# Side-chain edits to a nanobody against a PepSY domain-containing protein

## The starting design

The starting design was a 122-residue nanobody (VHH) modelled against a PepSY domain-containing protein from Pseudomonadota. No binder was made or assayed, and all structures and binding outcomes are predictions.

Target sequence: MRKITAFLTASLLTASVAWADQPGADWISKDQAEAALKAAGYTEITKIEADDGHWEGEGTKQDGMKYEFHVDPHSGKITKDEMDH

Starting design: QVQLVESGGGSVQAGGSLRLSCAASGSVLFINPAGWYRQAPGKQRELVAAILNDGSTEYADFVKGRFTISRDNAKNTVYLQMNSLKPEDTAVYYCKARVFSLGRGRGLYDYWGQGTQVTVSS

A model of the two together, with the target as the first chain:
């Protein structure tokens, strides 16, 4: 019986997870943020995540162009809506 | 225009049940959070039940176990199932909710309904 119980790799996993933002309990959900974006003309959402105190990500609109967005998690307003270069 | 419209109030005898509804009308995408408040004559308006953004529920102490709040997202409607009603539950019941309006100034805003009377006779 030989179980190696001591290794250092577990600390690296916790450090990676510690950098991910989590949505607050009083935020609109990811699905609600996506609904708000689609109502504003987004046809596809390719990335959406909680970061820096808002929902942020990328998507395309009817013109086929890529846009970057921020959605305020308390009002659901789109606070960034910029075409990608 | 966005409005919250309560229905389902009325008169019942003690021990009876009522189901209150609060529907968001107008150009509405969703409602969240939402709650029910009540006000008896000469008293302050008080929280009865709330359903929060994550779907969790809160109840005032003495109505807990008799009332159930729920939300139908497809209908933008919030319900209060009221069982085992007591004369002390007699009040005007108000819906309050944050509603995502699709109109000008798109976003979440707070709304109150106009209230629905609940009267419980002994």
């Amino acid at each position: 019986m030989r179980k190696i119980t001591a290794f250092l790799t577990a600390s690296l996993l916790t450090a990676s997870v510690a950098w991910a933002d989590q949505p607050g309990a009083d935020w609109i959900s990811k699905d609600q943020a996506e609904a708000a974006l689609k109502a504003a003309g987004y046809t596809e959402i390719t990335k959406i995540e909680a970061d820096d105190g808002h929902w942020e990500g990328e998507g395309t609109k009817q013109d086929g162009m890529k846009y970057e967005f921020h959605v305020d998690p308390h009002s659901g307003k789109i606070t960034k809506d910029e075409m990608d270069h | 225009q966005v409005q919250l419209v309560e229905s389902g109030g009325g008169s019942v005898q003690a021990g009876g049940s009522l189901r209150l509804s609060c529907a968001a009308s107008g150009s509405v995408l969703f409602i969240n959070p939402a709650g029910w408040y009540r006000q008896a004559p000469g008293k302050q308006r008080e929280l009865v039940a709330a359903i929060l953004n994550d779907g969790s529920t809160e109840y005032a102490d003495f109505v807990k176990g008799r009332f159930t709040i729920s939300r139908d997202n497809a209908k933008n409607t919030v319900y209060l199932q009221m069982n085992s009603l007591k004369p002390e539950d007699t009040a005007v019941y108000y819906c309050k909710a944050r509603v995502f309006s699709l109109g000008r100034g798109r976003g979440l805003y707070d709304y109150w309904g106009q209230g629905t009377q609940v009267t419980v006779s002994s």

Residues are numbered sequentially along each chain, without an antibody numbering scheme. The binder's CDR1 lay against a target helix, with Leu29 on Ala35 and Phe30 on Gln32. In CDR2, Asn53 hydrogen-bonded to the backbone of target Asp26 and Trp27.

In CDR3, Phe100 bridged the target's helical Ala36 and loop residue Gly76. Binder Leu108 rested on target Ser75 and shared a main-chain hydrogen bond with it. Binder Arg98 hydrogen-bonded to the backbone of target His74, and binder Tyr109 to target Lys77.

## Step 1: Leu52Arg and Gly107Ala

With Leu52Arg in CDR2 and Gly107Ala in CDR3, the binder was predicted to rank above the starting design. Leu52 had lacked a steady contact, whereas Arg52 lay against target Ala25. Gly107 had only grazed target Ser75 and Lys77, while alanine packed on Lys77, whose long aliphatic stem suits a methyl group.

The pose also shifted. Binder Asn32 gained a hydrogen bond to the target's Trp27 backbone and Asn53 one to Gln32, while binder Asp54 met Ala25 and Tyr109 lost its bond to Lys77. Neither edit could be credited alone, and both were carried forward as the running best.

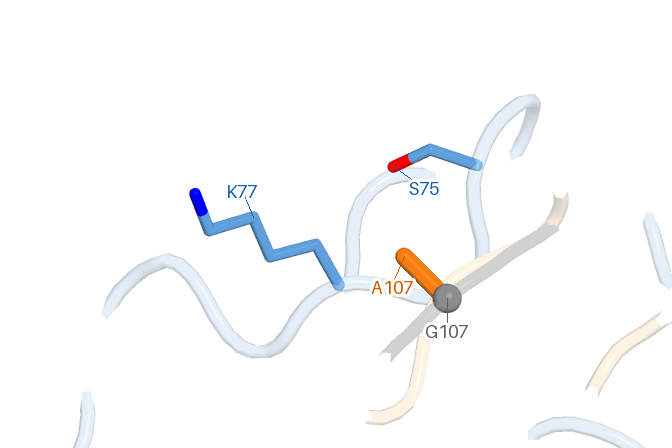
Gly107Ala beside target Ser75 and Lys77, with the old side chain in gray, the new in orange and target residues in blue. These views use one predicted model apiece and draw its polar contacts as dashes; some don't hold up in repeat predictions, and the text doesn't count them.

## Step 2: Leu108Val

The predicted outcome of Leu108Val in CDR3 was a large loss of binding. Leucine had met target Ser75 through both side chain and backbone, but the variant could not be placed reliably. Valine is shorter and branches nearer the main chain, which this arrangement may not have accommodated. Leucine was retained.

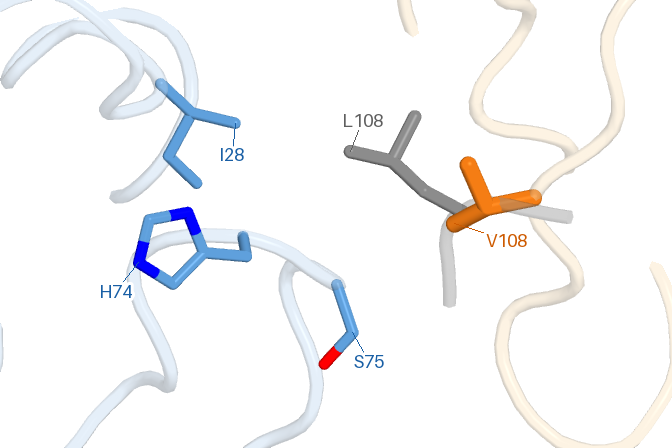
Leu108Val near target Ile28, His74 and Ser75.

## Step 3: Gly105Ser

For Gly105Ser in CDR3, the computed verdict was an improved binder. Neither residue touched the target steadily. Elsewhere, binder Ala107 gained packing on target Ser75, while binder Asn32 lost its bond to Trp27 and Arg106 left Ala40. Serine permits fewer backbone conformations than glycine, so it may have acted by steadying the loop. The edit was kept.

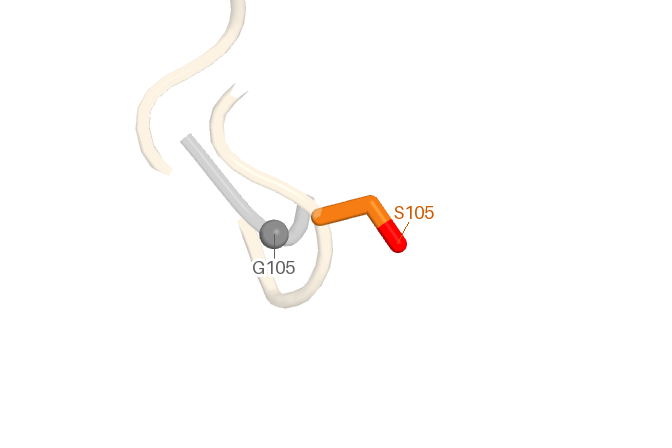
Gly105Ser, with no target residue near enough to draw.

## Step 4: Leu108Val

In the model, Leu108Val, now alongside Ser105, left the binder far worse at binding. No dependable pose replaced the one in which leucine held target Ser75. Ser105 evidently did not make valine acceptable, and the running best stood.

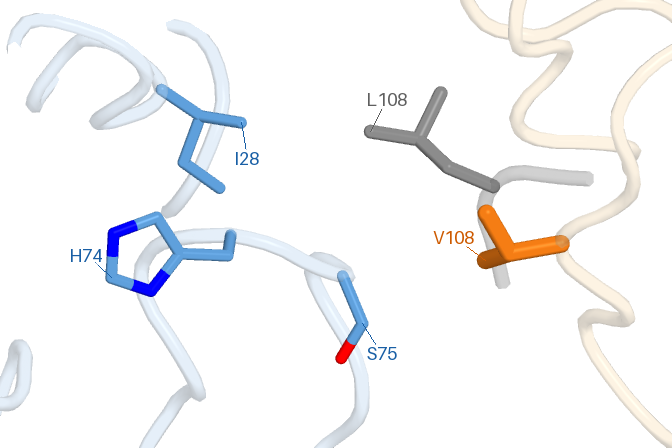
Leu108Val with target Ile28, His74 and Ser75.

## Step 5: Asn53Ser and Leu108Val

After Asn53Ser and Leu108Val, the modelled interface was plausibly much less stable. Binder Asn53 had hydrogen-bonded to target Gln32 and the Trp27 backbone, and Leu108 to Ser75, but the variant's position was uncertain. Since valine alone had done comparable harm, the serine could not be judged. Neither edit was kept.

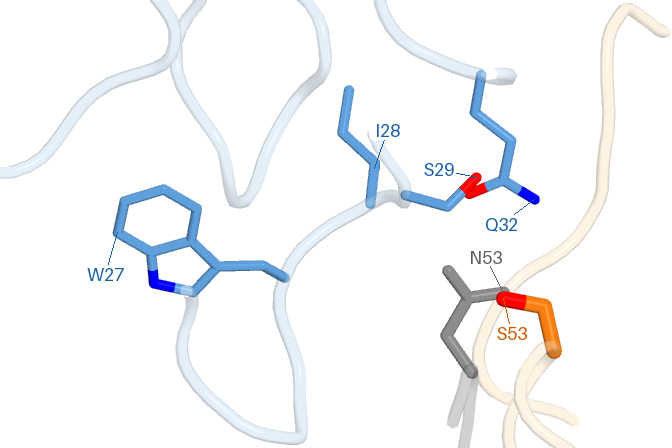
Asn53Ser, overlaid on the earlier pose, near target Trp27, Ile28, Ser29 and Gln32.

## Step 6: Leu29Phe

Leu29Phe in CDR1 was predicted to rank far below the running best. Leucine had rested on target Ala35, and the phenylalanine variant had no well-defined placement. A rigid ring may fit that helical surface less readily than a smaller aliphatic side chain. Leu29 stayed.

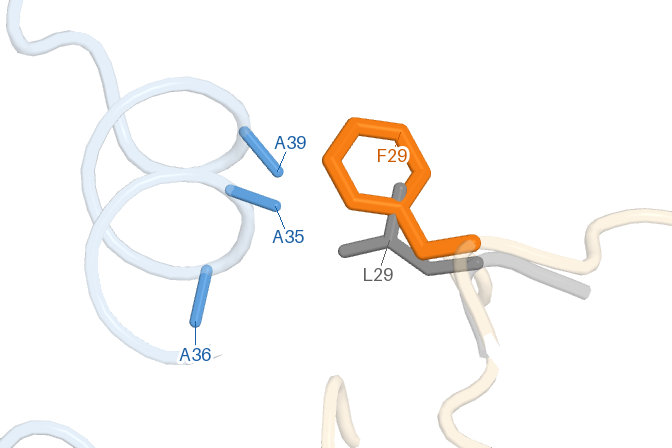
Leu29Phe near target Ala35, Ala36 and Ala39.

## Step 7: Leu108Ile

Leu108Ile brought a large computed loss of binding. The pose that had set leucine against target Ser75 was no longer reliably found. Isoleucine matches leucine in size but branches like valine, suggesting that shape mattered more than volume in this version of the binder. The edit was discarded.

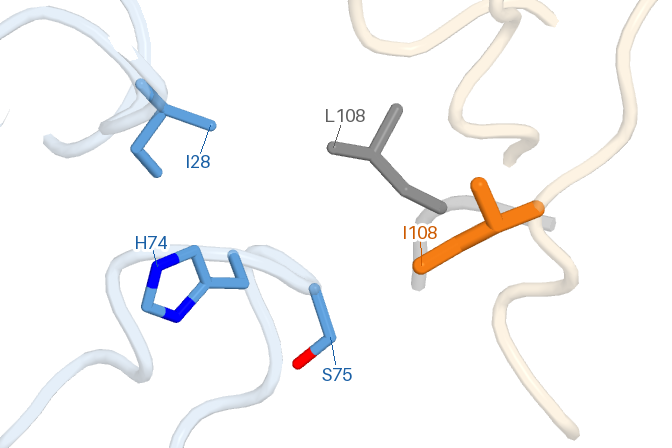
Leu108Ile near target Ile28, His74 and Ser75.

## Step 8: Pro33Thr, Arg98Lys and Leu108Val

Pro33Thr in CDR1, with Arg98Lys and Leu108Val in CDR3, was predicted to give an improved binder. Thr33 brushed target Asp26, where proline had made no lasting contact, and Lys98 gave up arginine's bond to the His74 backbone. Val108 kept the packing and main-chain bond with target Ser75 and also met His74. Binder Asn32 gained a bond to the Asp26 backbone, while Ala107 left Ser75.

Valine's fit thus depended on its context. Replacing Arg98 may have freed room near target His74, although no variant separated this from Pro33Thr. All three edits entered the running best.

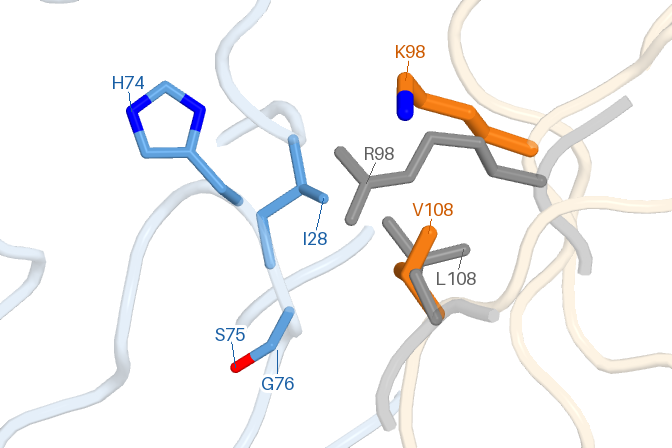
Leu108Val and Arg98Lys near target Ile28, His74, Ser75 and Gly76.

## Step 9: Asn53Ser and Arg106Pro

In the model, Asn53Ser with Arg106Pro in CDR3 left the binder better at binding. Ser53 lost asparagine's hydrogen bonds and only skimmed target Trp27, Ser29 and Gln32. Arg106 had lain on target Ala39, whereas proline lightly touched Lys77. Binder Asn32 exchanged its Asp26 bond for packing on Ile28, and Asp54 left Ala25.

These mostly reduced contacts did not explain the gain. Proline may have stiffened CDR3 in a useful shape, but its effect was not isolated. Both edits were carried forward.

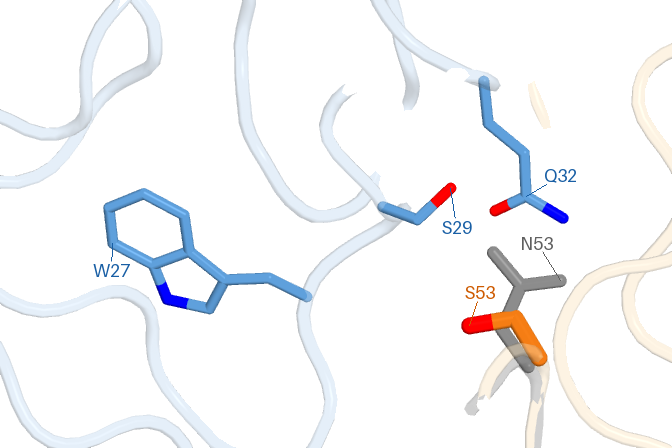
Asn53Ser near target Trp27, Ser29 and Gln32, with the earlier binder overlaid on the new pose.

## Step 10: Phe100Ile and Pro106Tyr

With Phe100Ile and Pro106Tyr, the predicted interface was much less stable, and the binder's placement became doubtful. Phe100 had spanned target Ala36 and Gly76, small residues that let a flat ring approach closely. Isoleucine may have covered them poorly, or tyrosine may have altered the loop where proline grazed Lys77. Both edits were dropped.

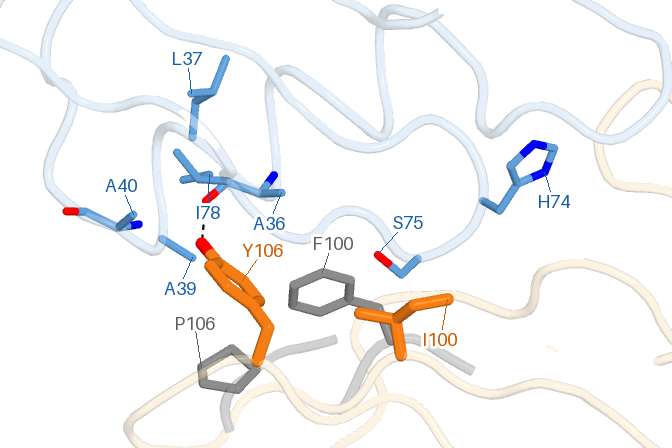
Pro106Tyr and Phe100Ile near target Ala36, Ala39, Ala40, His74 and Ser75.

## Step 11: Val108Pro

Val108Pro was computed to rank far below the running best. Valine had packed against target Ser75 and bonded to its backbone, but no trustworthy pose emerged with proline. Proline lacks a backbone NH and constrains the chain, either of which could disrupt such a pairing. Valine remained.

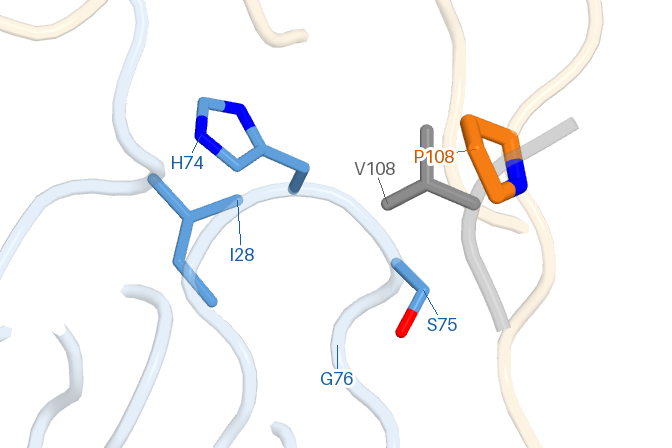
Val108Pro near target Ile28, His74, Ser75 and Gly76.

## Step 12: Leu29Thr, Phe30Asn and Ile31Arg

The CDR1 edits Leu29Thr, Phe30Asn and Ile31Arg led to a large predicted loss of binding, with no settled pose. Binder Leu29 had covered target Ala35, Phe30 had covered Ile28 and Gln32, and the Ile31 backbone had bonded to Gln32. Making this hydrophobic stretch polar probably undermined its packing, although the individual effects were unknown. None was kept.

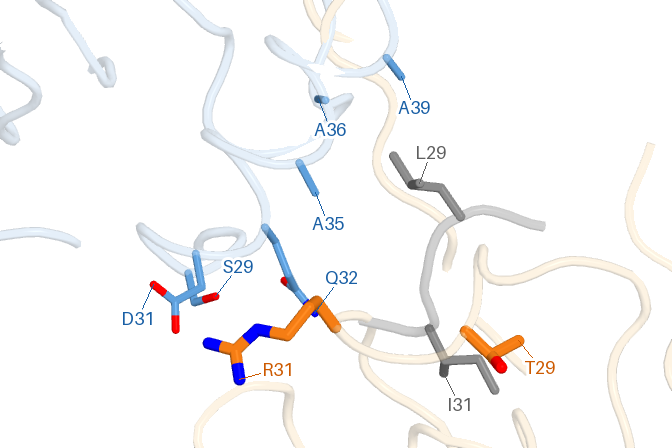
Ile31Arg and Leu29Thr, overlaid on the earlier pose, near target Ser29, Asp31, Gln32 and Ala35.

## Step 13: Leu102Tyr, Ser105His and Ala107Gly

For Leu102Tyr, Ser105His and Ala107Gly in CDR3, the computed verdict was a severely impaired binder. Tyr102 and His105 lost their predecessors' faint contacts with target Ala39 and Lys77, respectively. Gly107 merely brushed Ser75 and Lys77, where alanine had packed on the lysine. Losing that methyl group may have contributed, but the larger side chains could also have been responsible. The running best was unchanged.

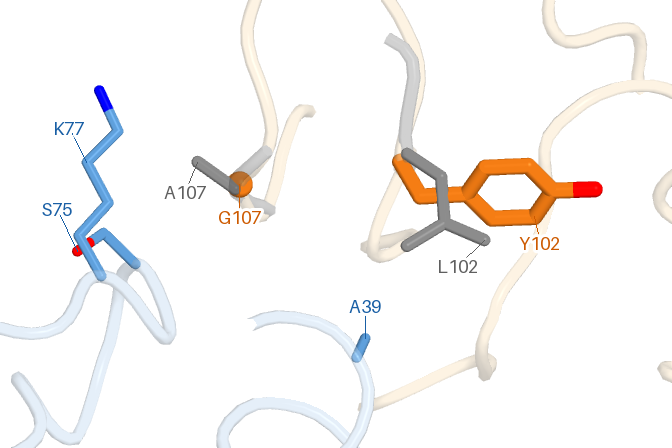
Ala107Gly and Leu102Tyr near target Ala39, Ser75 and Lys77.

## Step 14: Tyr59Phe and Val108Pro

In the model, Tyr59Phe in CDR2 with Val108Pro left the binder far worse at binding and without a credible pose. Tyr59 had made no steady target contact, whereas Val108 had held Ser75. Proline alone had been similarly damaging and was the likelier cause. Neither edit was retained.

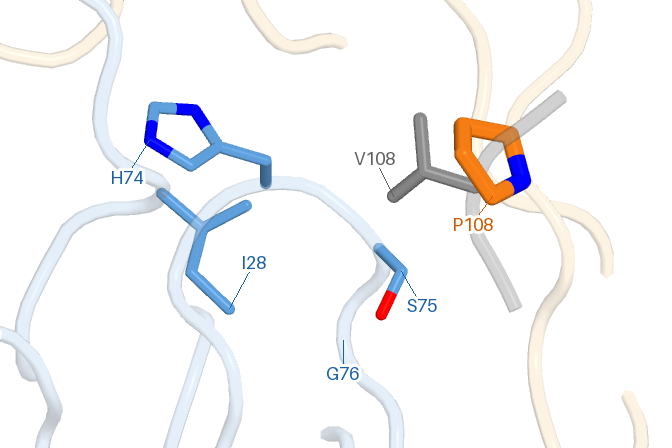
Val108Pro with target Ile28, His74, Ser75 and Gly76.

## Step 15: Glu58Trp and Pro106Asp

After Glu58Trp in CDR2 and Pro106Asp, the modelled interface was plausibly far less stable, and its geometry was unresolved. Glu58 had not engaged the target steadily and Pro106 had only grazed Lys77, so lost contacts explained little. Any attraction between aspartate and that lysine was evidently insufficient for this variant, which was set aside.

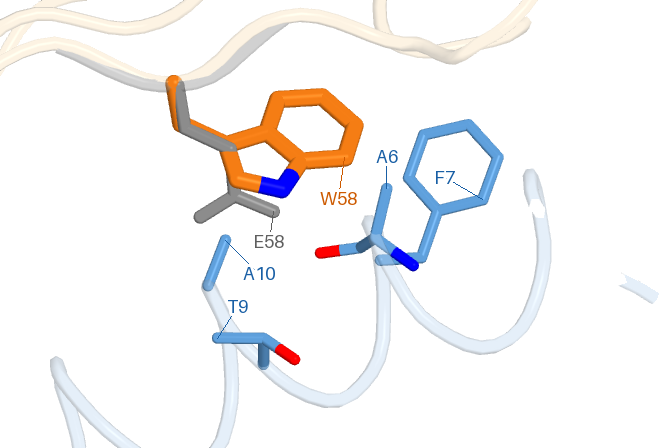
Glu58Trp, overlaid on the earlier pose, near target Ala6, Phe7, Thr9 and Ala10.

## Step 16: Asn32Gly, Phe100Ser and Pro106Ala

With Asn32Gly, Phe100Ser and Pro106Ala, the binder was expected to rank far below the running best and could not be positioned with confidence. The edits shrank the side chains on target Ile28, on Ala36 and Gly76, and beside Lys77, respectively. Reduced packing was a plausible cause, but as in step 10, binder positions 100 and 106 changed together. The edits were not kept.

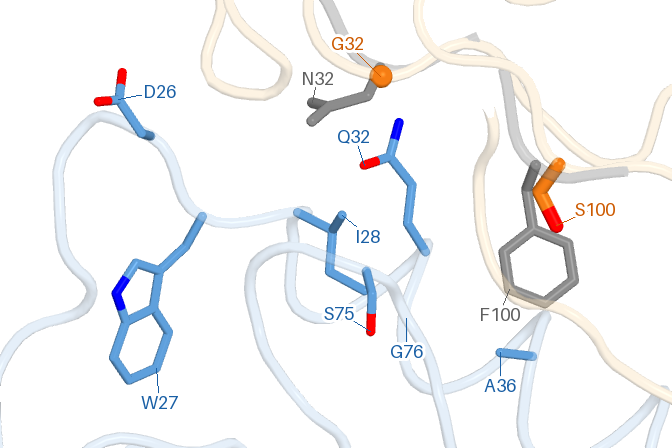
Asn32Gly and Phe100Ser near target Asp26, Ile28, Gln32, Ala36 and Gly76.

## Step 17: Val108Tyr

The predicted outcome of Val108Tyr was a large loss of binding. Valine's close fit to target Ser75 gave way to an indeterminate pose. A bulky ring may have kept the two backbones too far apart to hydrogen-bond. Val108 stayed.

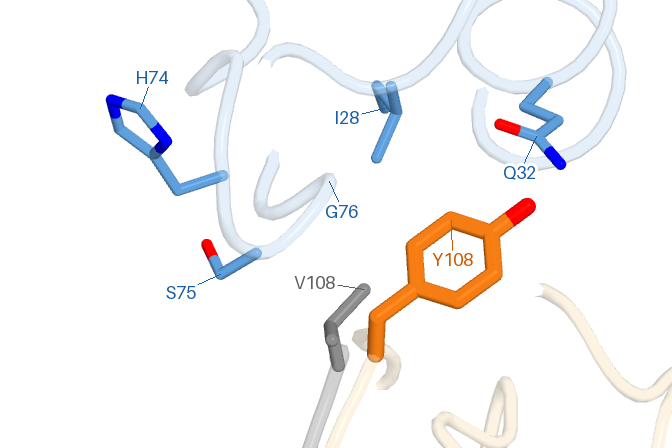
Val108Tyr near target Ile28, Gln32, His74, Ser75 and Gly76.

## Step 18: Phe30Tyr, Asn32Ser and Glu58Ser

Phe30Tyr, Asn32Ser and Glu58Ser were predicted to impair the binder severely. Phe30 had packed on target Ile28 and Gln32, whereas tyrosine lay on Gln32 and Ala35. Ser32 only skimmed Ile28 and Gln32, and position 58 still made no steady contact. Binder Ser53 gained a hydrogen bond to target Gln32, but this apparently did not offset the thinner cover over hydrophobic Ile28. All three edits were discarded.

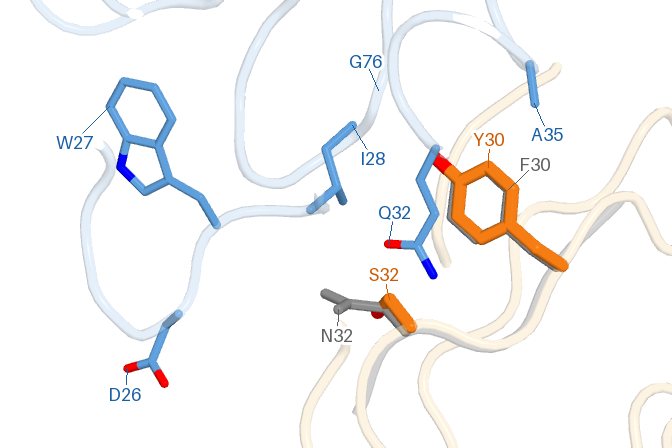
Phe30Tyr and Asn32Ser near target Asp26, Trp27, Ile28, Gln32 and Ala35.

## Step 19: Val99Ile

In the model, Val99Ile in CDR3 left the binder about as good at binding as before. Neither side chain engaged the target steadily, and a regained bond from binder Asn32 to the target's Asp26 backbone brought no clear benefit. The running best was retained.

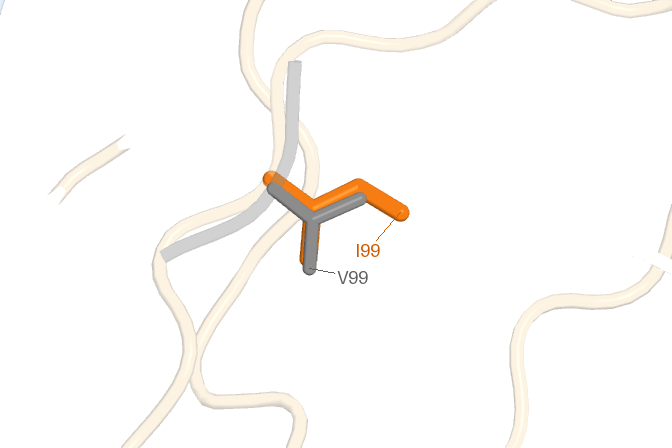
Val99Ile, with no target residue near enough to draw.

## The final design and the target's preferences

The best design overall came from step 9 and carried Pro33Thr, Leu52Arg, Asn53Ser, Arg98Lys, Gly105Ser, Arg106Pro, Gly107Ala and Leu108Val. It was predicted to bind far better than the starting design, with a confidently modelled interface.

Final design: QVQLVESGGGSVQAGGSLRLSCAASGSVLFINTAGWYRQAPGKQRELVAAIRSDGSTEYADFVKGRFTISRDNAKNTVYLQMNSLKPEDTAVYYCKAKVFSLGRSPAVYDYWGQGTQVTVSS

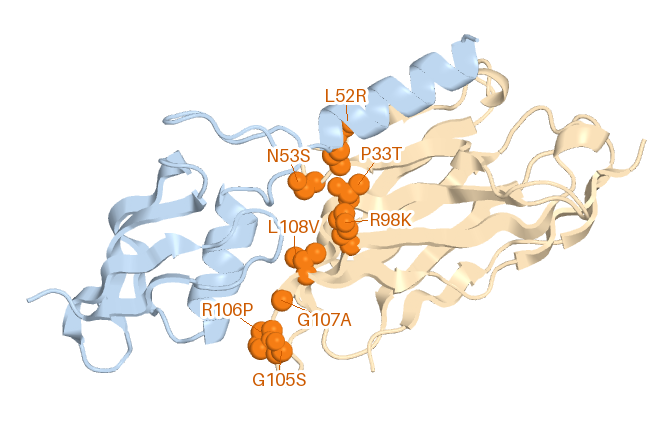
The final complex, with the target in pale blue, the binder in pale orange and side chains that differ from the start as orange spheres.

The predictions favored close packing across the target's helix and neighboring loops. In CDR1, this meant aliphatic Leu29 on target Ala35, aromatic Phe30 on Ile28 and Gln32, the Ile31 backbone bonded to Gln32, and Asn32 against Ile28. In CDR3, they favored the Phe100 ring over target Ala36 and Gly76, small Ala107 on Lys77, and an aliphatic residue at 108 that preserved the main-chain bond to Ser75. Leucine served there initially, and valine only alongside Thr33 and Lys98. Ser105 helped without a steady contact, whereas the original hydrogen bonds from binder positions 53, 98 and 109 proved dispensable.

The predictions argued against phenylalanine at binder position 29, proline or tyrosine at 108, and isoleucine at 108 in the earlier setting. With less certainty, because the edits were combined, they disfavored making positions 29 to 31 polar, uncovering target Ile28, restoring Gly107, and replacing Phe100 or Pro106.